The target was the PRC barrel domain of ribosome maturation factor RimM from Solibacter usitatus.

Target sequence: EGEYFESDLIGCEVVDRQSGQSLGKVSAWDDGGGSGLLVVGDLLIPFARAICVEINPAAKRITVELPEGL

Starting nanobody, numbered sequentially along the chain: QLQLVESGGGLVQAGGSMRLSCAASGFSNIPAMGWHRQAPGKQRELVAKIVWDITWYDDSVKGRFTISRDNTKNTVYLQMNSLKVEDTAVYYCWAGAWDYDEGVVYWGQGTQVTVSS

Predicted complex (target, then binder):
């Protein structure tokens, strides 16, 4: 869990669970400390269990959600 | 140090427009920013937020308010048009800063918006 190669994550579509809206595709990995960051267009999305609620590299999809519904 | 500094409030006549700004300093990555407001005697309520690049608006302000952010300045804006007396409140900026195992919500000091008839 959390042991993913960055190459497996590149190209995954990132979808916001609450809205169902696609944020775009992972274009790069940013090793910015902690668990790292997914680069999705101009967005830097923390690759953390609290945020990446579903990670499916086989389907090229990552589902994200901010904890506790802000 | 981590700070949120709000600006742009004040007095405006009903039907008018106002733009609030909230500048975040000391943050490296801010997944979410937004605005709450609190009218006298009422609970603080969410007005608008931008999560990633997705916007959300309370029904009472939809079509009149627009939230946006400038990533080069780490600043969020609330453009308020067609203002009503009921929009009178203290407006609070907030930012959600999330990292590996924790996230923290930071609040600004609040800025008064008063809409006169």

All structures and outcomes here were computed, and none was confirmed by experiment.

## Step 1: W52R and Y100F

The binder's Trp52, in CDR2, hydrogen-bonded to target Asp16 and lay against Leu23, Leu43, Ile45, Pro46, Ile51, Val64 and Leu66. Its Tyr100, in CDR3, rested on target Gly34 and Ser35.

Predicted binding after W52R and Y100F was reduced, so the starting design remained the template, the best design so far. The variant could not be placed reliably. Arginine's charge probably suited that greasy patch poorly, though the swaps were not separated.

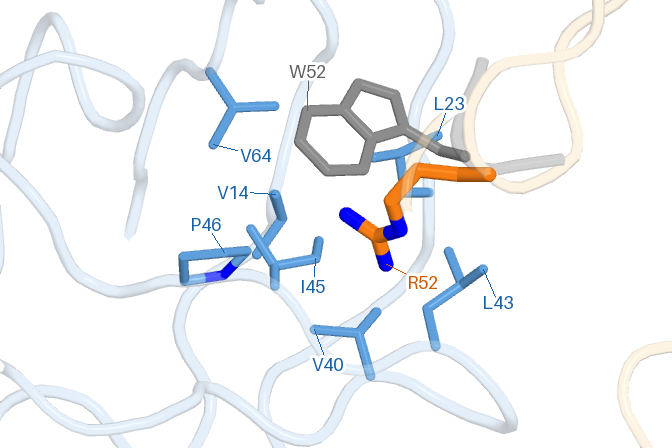
W52R laid onto the template's pose, with the old side chain gray, the new one orange and target residues, including Leu23, Leu43 and Ile45, blue. Here and below, any dashes link polar atoms that lie close in one sampled model; the discussion ignores those that don't recur across predictions.

## Step 2: K49E and V105Y

In the binder, CDR2's Lys49 grazed target Gln18 and Leu70, while CDR3's Val105 leaned on that same leucine.

Together, K49E and V105Y hurt predicted binding badly and were dropped. No dependable pose emerged. Either the charge reversal or crowding by tyrosine could have been responsible.

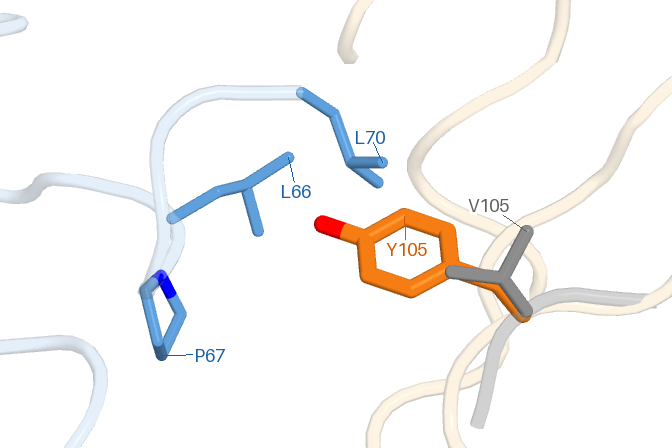
V105Y overlaid on the template's pose, near target Leu66, Pro67 and Leu70.

## Step 3: K49F and W52K

These swaps replaced the binder's Lys49, at the fringe of the interface, and its Trp52, in the target's hydrophobic patch.

The mutant was expected to bind far less avidly than the template, which stayed. Its placement was uncertain. As in step 1, a charge among nonpolar side chains was a likely cost, although K49F may have contributed.

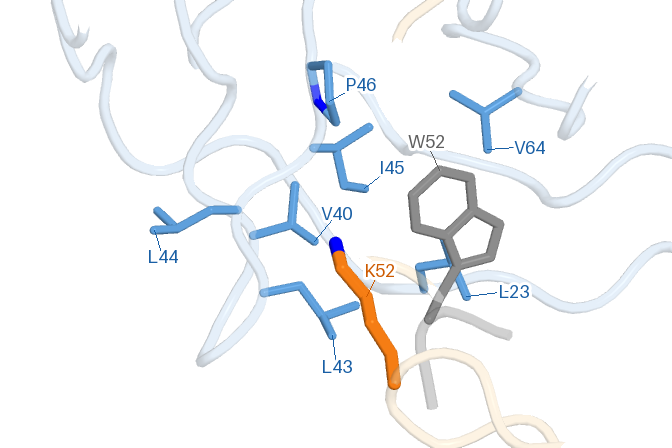
W52K overlaid on the template's pose, among target Leu23, Leu43, Ile45 and Val64.

## Step 4: P31L

The binder's Pro31, in CDR1, touched target Leu66.

With P31L, the binder was predicted to bind more strongly, and it became the template. Leucine kept the old contact and also reached target Pro46. The longer nonpolar side chain probably filled space that proline had left open.

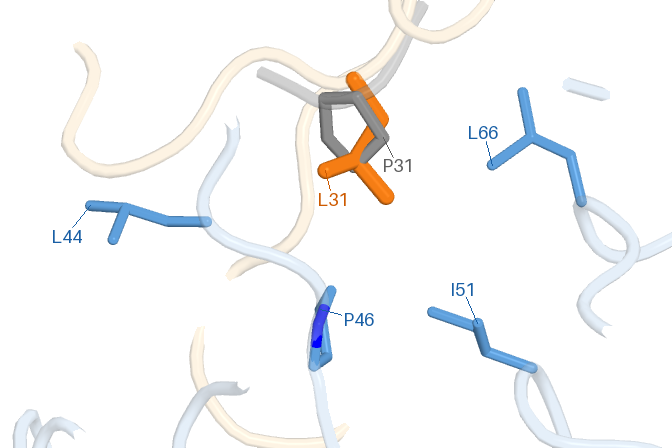
P31L beside target Pro46 and Leu66.

## Step 5: W52V and G96V

The binder's Trp52 still spanned target Asp16 and the hydrophobic patch, while its Gly96, in CDR3, only brushed target Leu70.

Modelled binding after W52V and G96V fell sharply, and neither was kept. There was no trustworthy pose. Valine was nonpolar but probably too small to replace tryptophan, though this pair could not assign the loss to one swap.

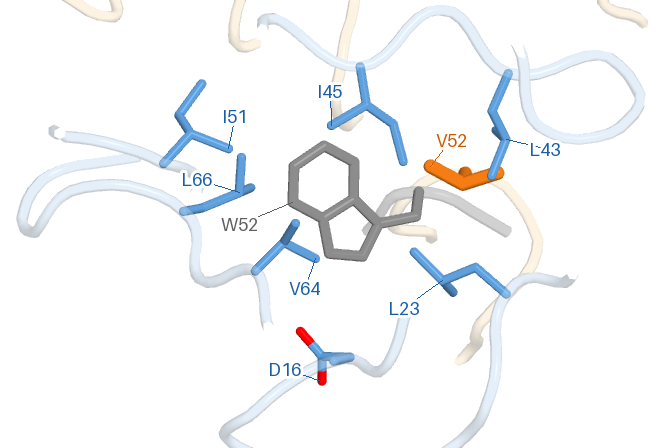
W52V overlaid on the template's pose, with target Asp16, Leu23, Ile45 and Val64.

## Step 6: I54T

The binder's Ile54, in CDR2, sat against target Asp16, Gln21 and Leu23.

I54T hurt predicted binding severely, and isoleucine stayed. The variant had no well-defined position on the target. Smaller and more polar, threonine presumably covered target Leu23 and the neighbouring side-chain carbons less well.

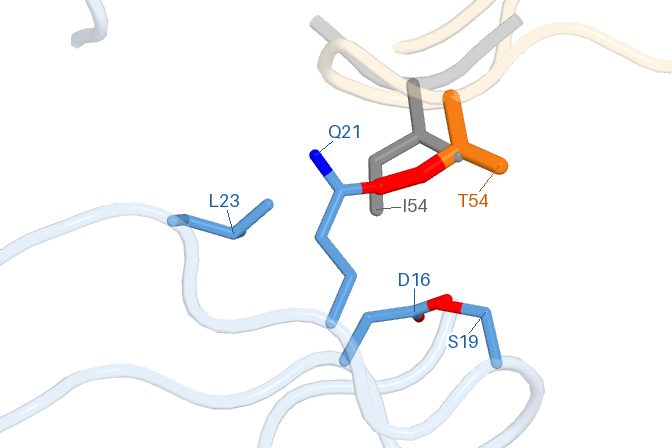
I54T with target Asp16, Ser19, Gln21 and Leu23.

## Step 7: L31W and W98V

The binder's Leu31 contacted target Pro46 and Leu66, and its Trp98, in CDR3, covered target Pro46, Ala48 and Ile51.

The double mutant was expected to bind much less avidly than the template and was set aside. Trp31 added target Ile51, but Val98 no longer reached target Ala48, and the binder's Trp52 lost target Leu66. Moving the large ring between loops may have disturbed their shared packing.

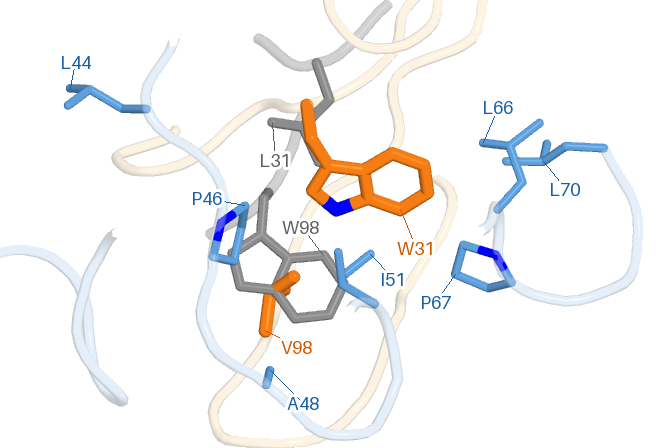
L31W and W98V around target Pro46, Ala48, Ile51 and Leu66.

## Step 8: W56Y and V104A

The binder's Trp56, in CDR2, had no lasting contact with the target, and its Val104, in CDR3, skimmed target Leu70.

With W56Y and V104A, the binder was predicted to bind more strongly, and both swaps entered the template. Tyr56 hydrogen-bonded to target Asp16 and lay against Gln18 and Ser19, while Ala104 made no consistent contact. Elsewhere, the binder's Ile54 gained target Ser19, and its Asp101 met target Gly34 and hydrogen-bonded to the Ser35 backbone. Tyrosine's hydroxyl plausibly suited this polar edge, but V104A may also have helped CDR3 settle.

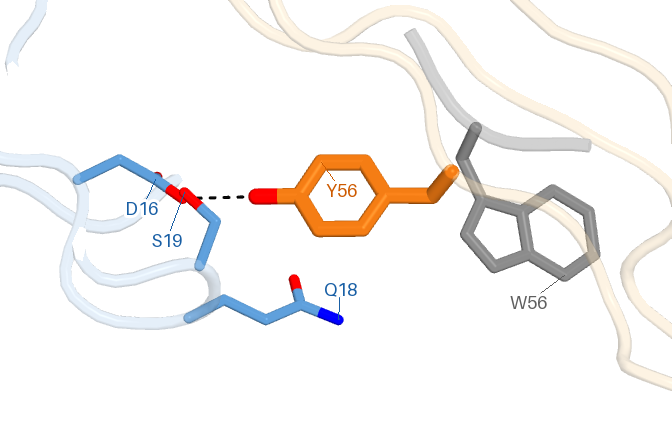
W56Y next to target Asp16, Gln18 and Ser19.

## Step 9: L31K

The binder's Leu31 still rested on target Pro46 and Leu66.

Computed binding after L31K was greatly reduced, and leucine was retained. No reliable complex was obtained. Lysine's charged tip probably found no partner on this nonpolar surface to repay the loss of water around it.

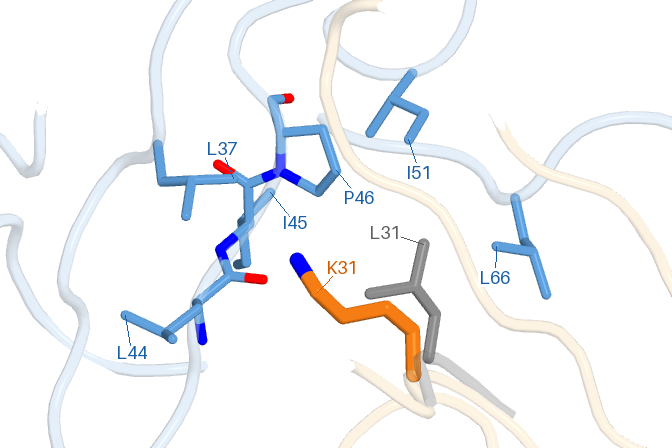
L31K overlaid on the template's pose, near target Pro46, Ile51 and Leu66.

## Step 10: L31Y

This swap put an aromatic ring where the binder's Leu31 met target Pro46 and Leu66.

L31Y made little difference to predicted binding, so the template stood. Tyr31 kept those contacts and added target Ile51. The binder's Ala32 and Asp53 gained target Leu66 and Leu43, respectively, and its Lys49 hydrogen-bonded to target Gln18. However, its Asn29 lost a hydrogen bond to the target's Leu44 backbone, and its Trp52 and Ile54 lost some packing. Gains and losses apparently cancelled.

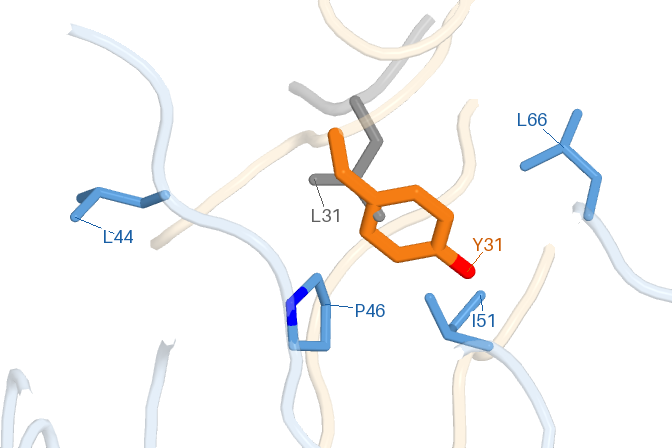
L31Y with target Leu44, Pro46, Ile51 and Leu66.

## Step 11: W98D

The binder's Trp98 lay across target Pro46, Ala48 and Ile51.

The W98D mutant was expected to bind far less avidly than the template and was discarded. Its pose remained unresolved. A short, charged side chain was probably a poor substitute for a broad ring over these nonpolar residues.

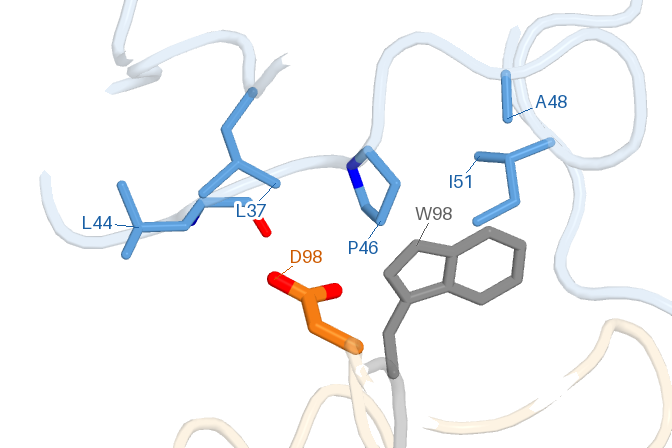
W98D overlaid on the template's pose, by target Pro46, Ala48 and Ile51.

## Step 12: K49N and W98Y

The binder's Lys49 now just grazed target Gln18, while its Trp98 covered target Pro46, Ala48 and Ile51.

K49N with W98Y hurt modelled binding badly, and neither was carried forward. No convincing pose was found. Tyrosine may have been too small for that surface, but an effect of K49N could not be excluded.

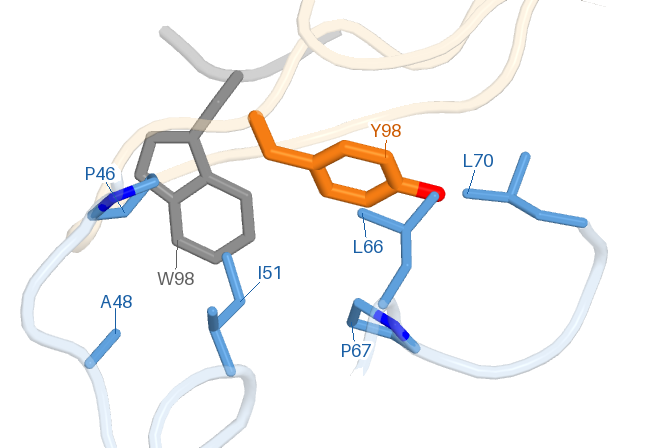
W98Y overlaid on the template's pose, facing target Pro46, Ala48 and Ile51.

## Step 13: D101H

The binder's Asp101, in CDR3, touched target Gly34 and hydrogen-bonded to the backbone of target Ser35.

With D101H, the binder was predicted to bind less strongly, so aspartate stayed. Histidine kept the glycine contact but lost the hydrogen bond. The binder's Ile54 and Tyr100 also lost target Ser19 and Gly34, respectively. A compact hydrogen-bond acceptor probably fitted this loop backbone better.

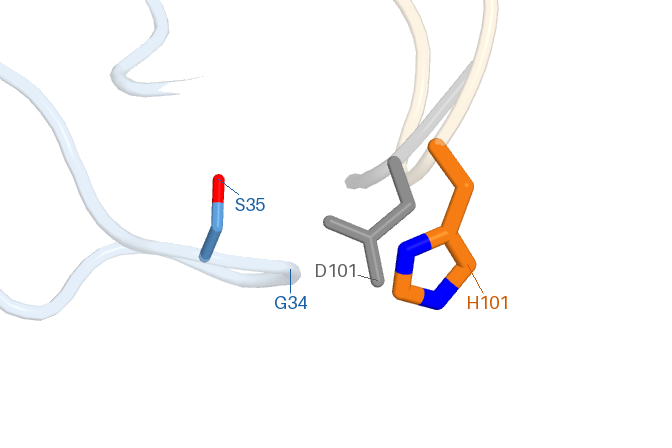
D101H beside target Gly34 and Ser35.

## Step 14: G96I and G103T

Both glycines belonged to the binder's CDR3. Gly96 scarcely reached target Leu70, and Gly103 had no regular partner.

Predicted binding after G96I and G103T improved, and both joined the template. Ile96 nestled against target Leu66, Glu68 and Leu70, while Thr103 touched target Pro67 and hydrogen-bonded to Glu68. The binder's Lys49 and Trp107 also closed on target Leu70, and its Val105 on target Glu68, although its Tyr100 lost target Gly33. The new side chains probably filled gaps along this target loop and may have stiffened CDR3; their separate shares were unknown.

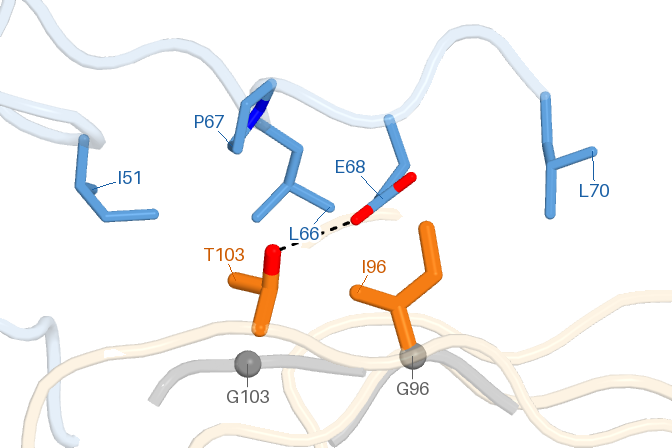
G96I and G103T along target Leu66, Pro67, Glu68 and Leu70.

## Step 15: W52F

The binder's Trp52 hydrogen-bonded to target Asp16 and contacted Leu23, Leu43, Ile45, Ile51, Val64, Glu65 and Leu66.

The W52F mutant was expected to bind about as well as the template, which was retained. Phenylalanine lost target Asp16, Ile51 and Glu65 but kept the rest, and the binder's His36 gained target Leu70. This suggested that aromatic packing mattered more here than tryptophan's hydrogen bond.

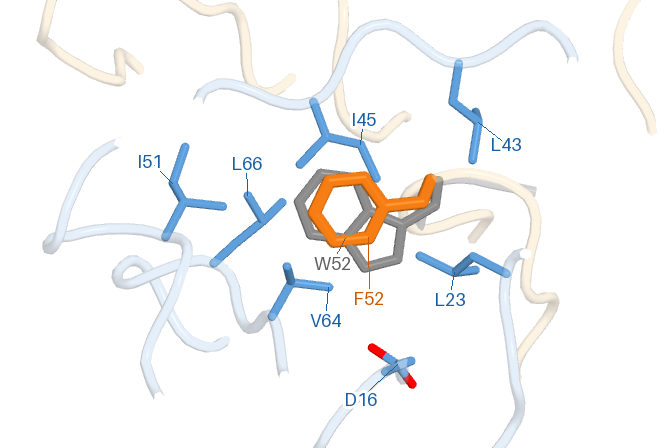
W52F among target Asp16, Leu23, Leu43, Ile45, Val64 and Leu66.

## Step 16: I96V and T103S

The binder's Ile96 touched target Leu66, Glu68 and Leu70, and its Thr103 engaged target Pro67 and Glu68.

Trimmed by I96V and T103S, the binder was predicted to bind about as strongly, and the template stood. Val96 kept only target Leu66, while Ser103 brushed target Pro67 and made no hydrogen bond to Glu68. The binder's Lys49 gained a hydrogen bond to target Gln18, and its Ile54 lost target Ser19. Smaller side chains apparently sufficed, which also pointed to W52V as the likelier cause in step 5.

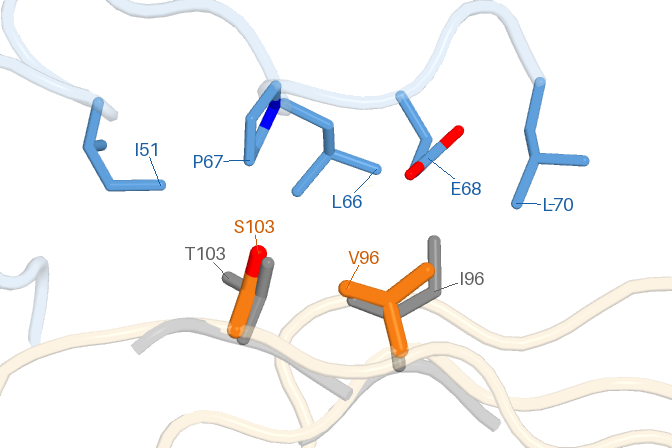
I96V and T103S near target Leu66, Pro67, Glu68 and Leu70.

## Step 17: I96P

This swap changed only the binder's Ile96, which lay along target Leu66, Glu68 and Leu70.

Computed binding after I96P dropped steeply, and isoleucine remained. Proline retained only target Leu70. The binder's Asp101 and Thr103 lost their hydrogen bonds to the target, and its Trp98 traded target Ala48 for Leu66. Such scattered changes suggested that proline's constrained backbone had reshaped CDR3.

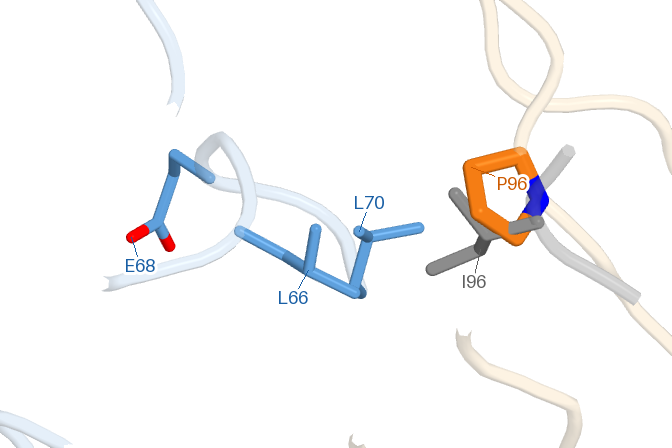
I96P with target Leu66, Glu68 and Leu70.

## Step 18: W52L and I54S

The binder's Trp52 occupied the hydrophobic patch, and its Ile54 contacted target Asp16, Ser19, Gln21 and Leu23.

W52L with I54S hurt predicted binding severely, and the template was kept. The variant could not be positioned with confidence. Lost nonpolar bulk in CDR2 was the likely reason, but given step 6, I54S alone might have been enough.

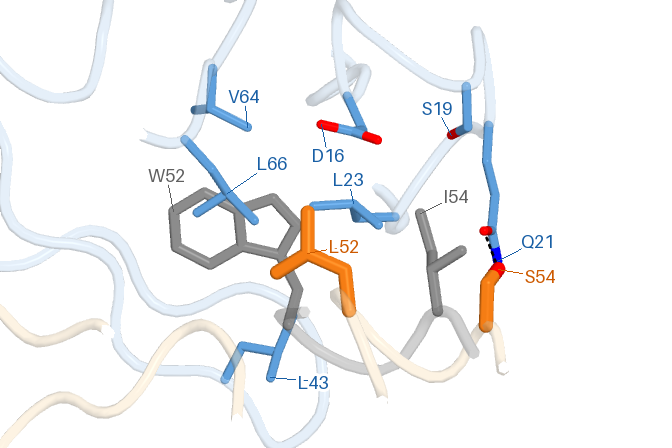
W52L and I54S with target Asp16, Gln21, Leu23 and Leu43.

## What the predictions favored

The best design came from step 14. It carried P31L, W56Y, G96I, G103T and V104A, had a confidently modelled interface, and was predicted to bind far better than the start.

Final sequence: QLQLVESGGGLVQAGGSMRLSCAASGFSNILAMGWHRQAPGKQRELVAKIVWDITYYDDSVKGRFTISRDNTKNTVYLQMNSLKVEDTAVYYCWAIAWDYDETAVYWGQGTQVTVSS

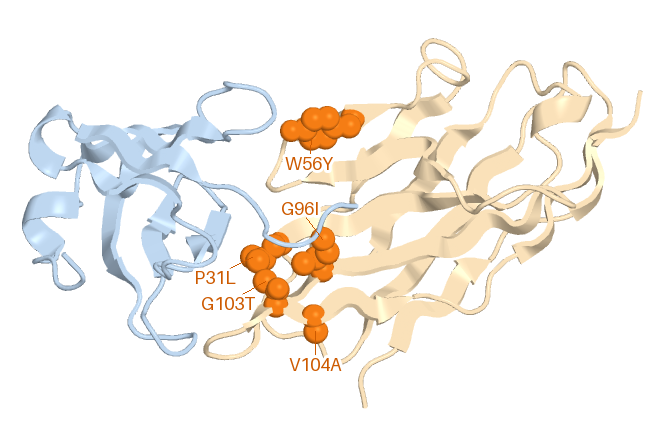
The whole final complex, with the target pale blue, the binder pale orange and side chains that differ from the start as orange spheres.

The predictions favored a hydrophobic centre. Binder position 52 suited tryptophan or phenylalanine against the target patch around Leu43, Ile45 and Val64, with isoleucine at 54 covering target Leu23. Leucine or tyrosine at binder position 31 bridged target Pro46 and Leu66, and tryptophan at 98 covered target Pro46, Ala48 and Ile51. Along the target loop from Leu66 to Leu70, the binder did best with Ile96 and Thr103, or about equally with Val96 and Ser103.

At the edges, the models favored hydrogen-bonding groups: binder Asp101 at the target's Ser35 backbone, and binder Tyr56, tested only alongside V104A, at target Asp16.

They disfavored lysine at binder position 31, threonine at 54, proline at 96, aspartate at 98 and histidine at 101. Charged or aliphatic residues at 52 and replacements of binder Lys49 also fared poorly, though only in paired swaps. Overall, predicted binding was best when the target's nonpolar surface met well-fitted, uncharged side chains, with polar contacts around the rim.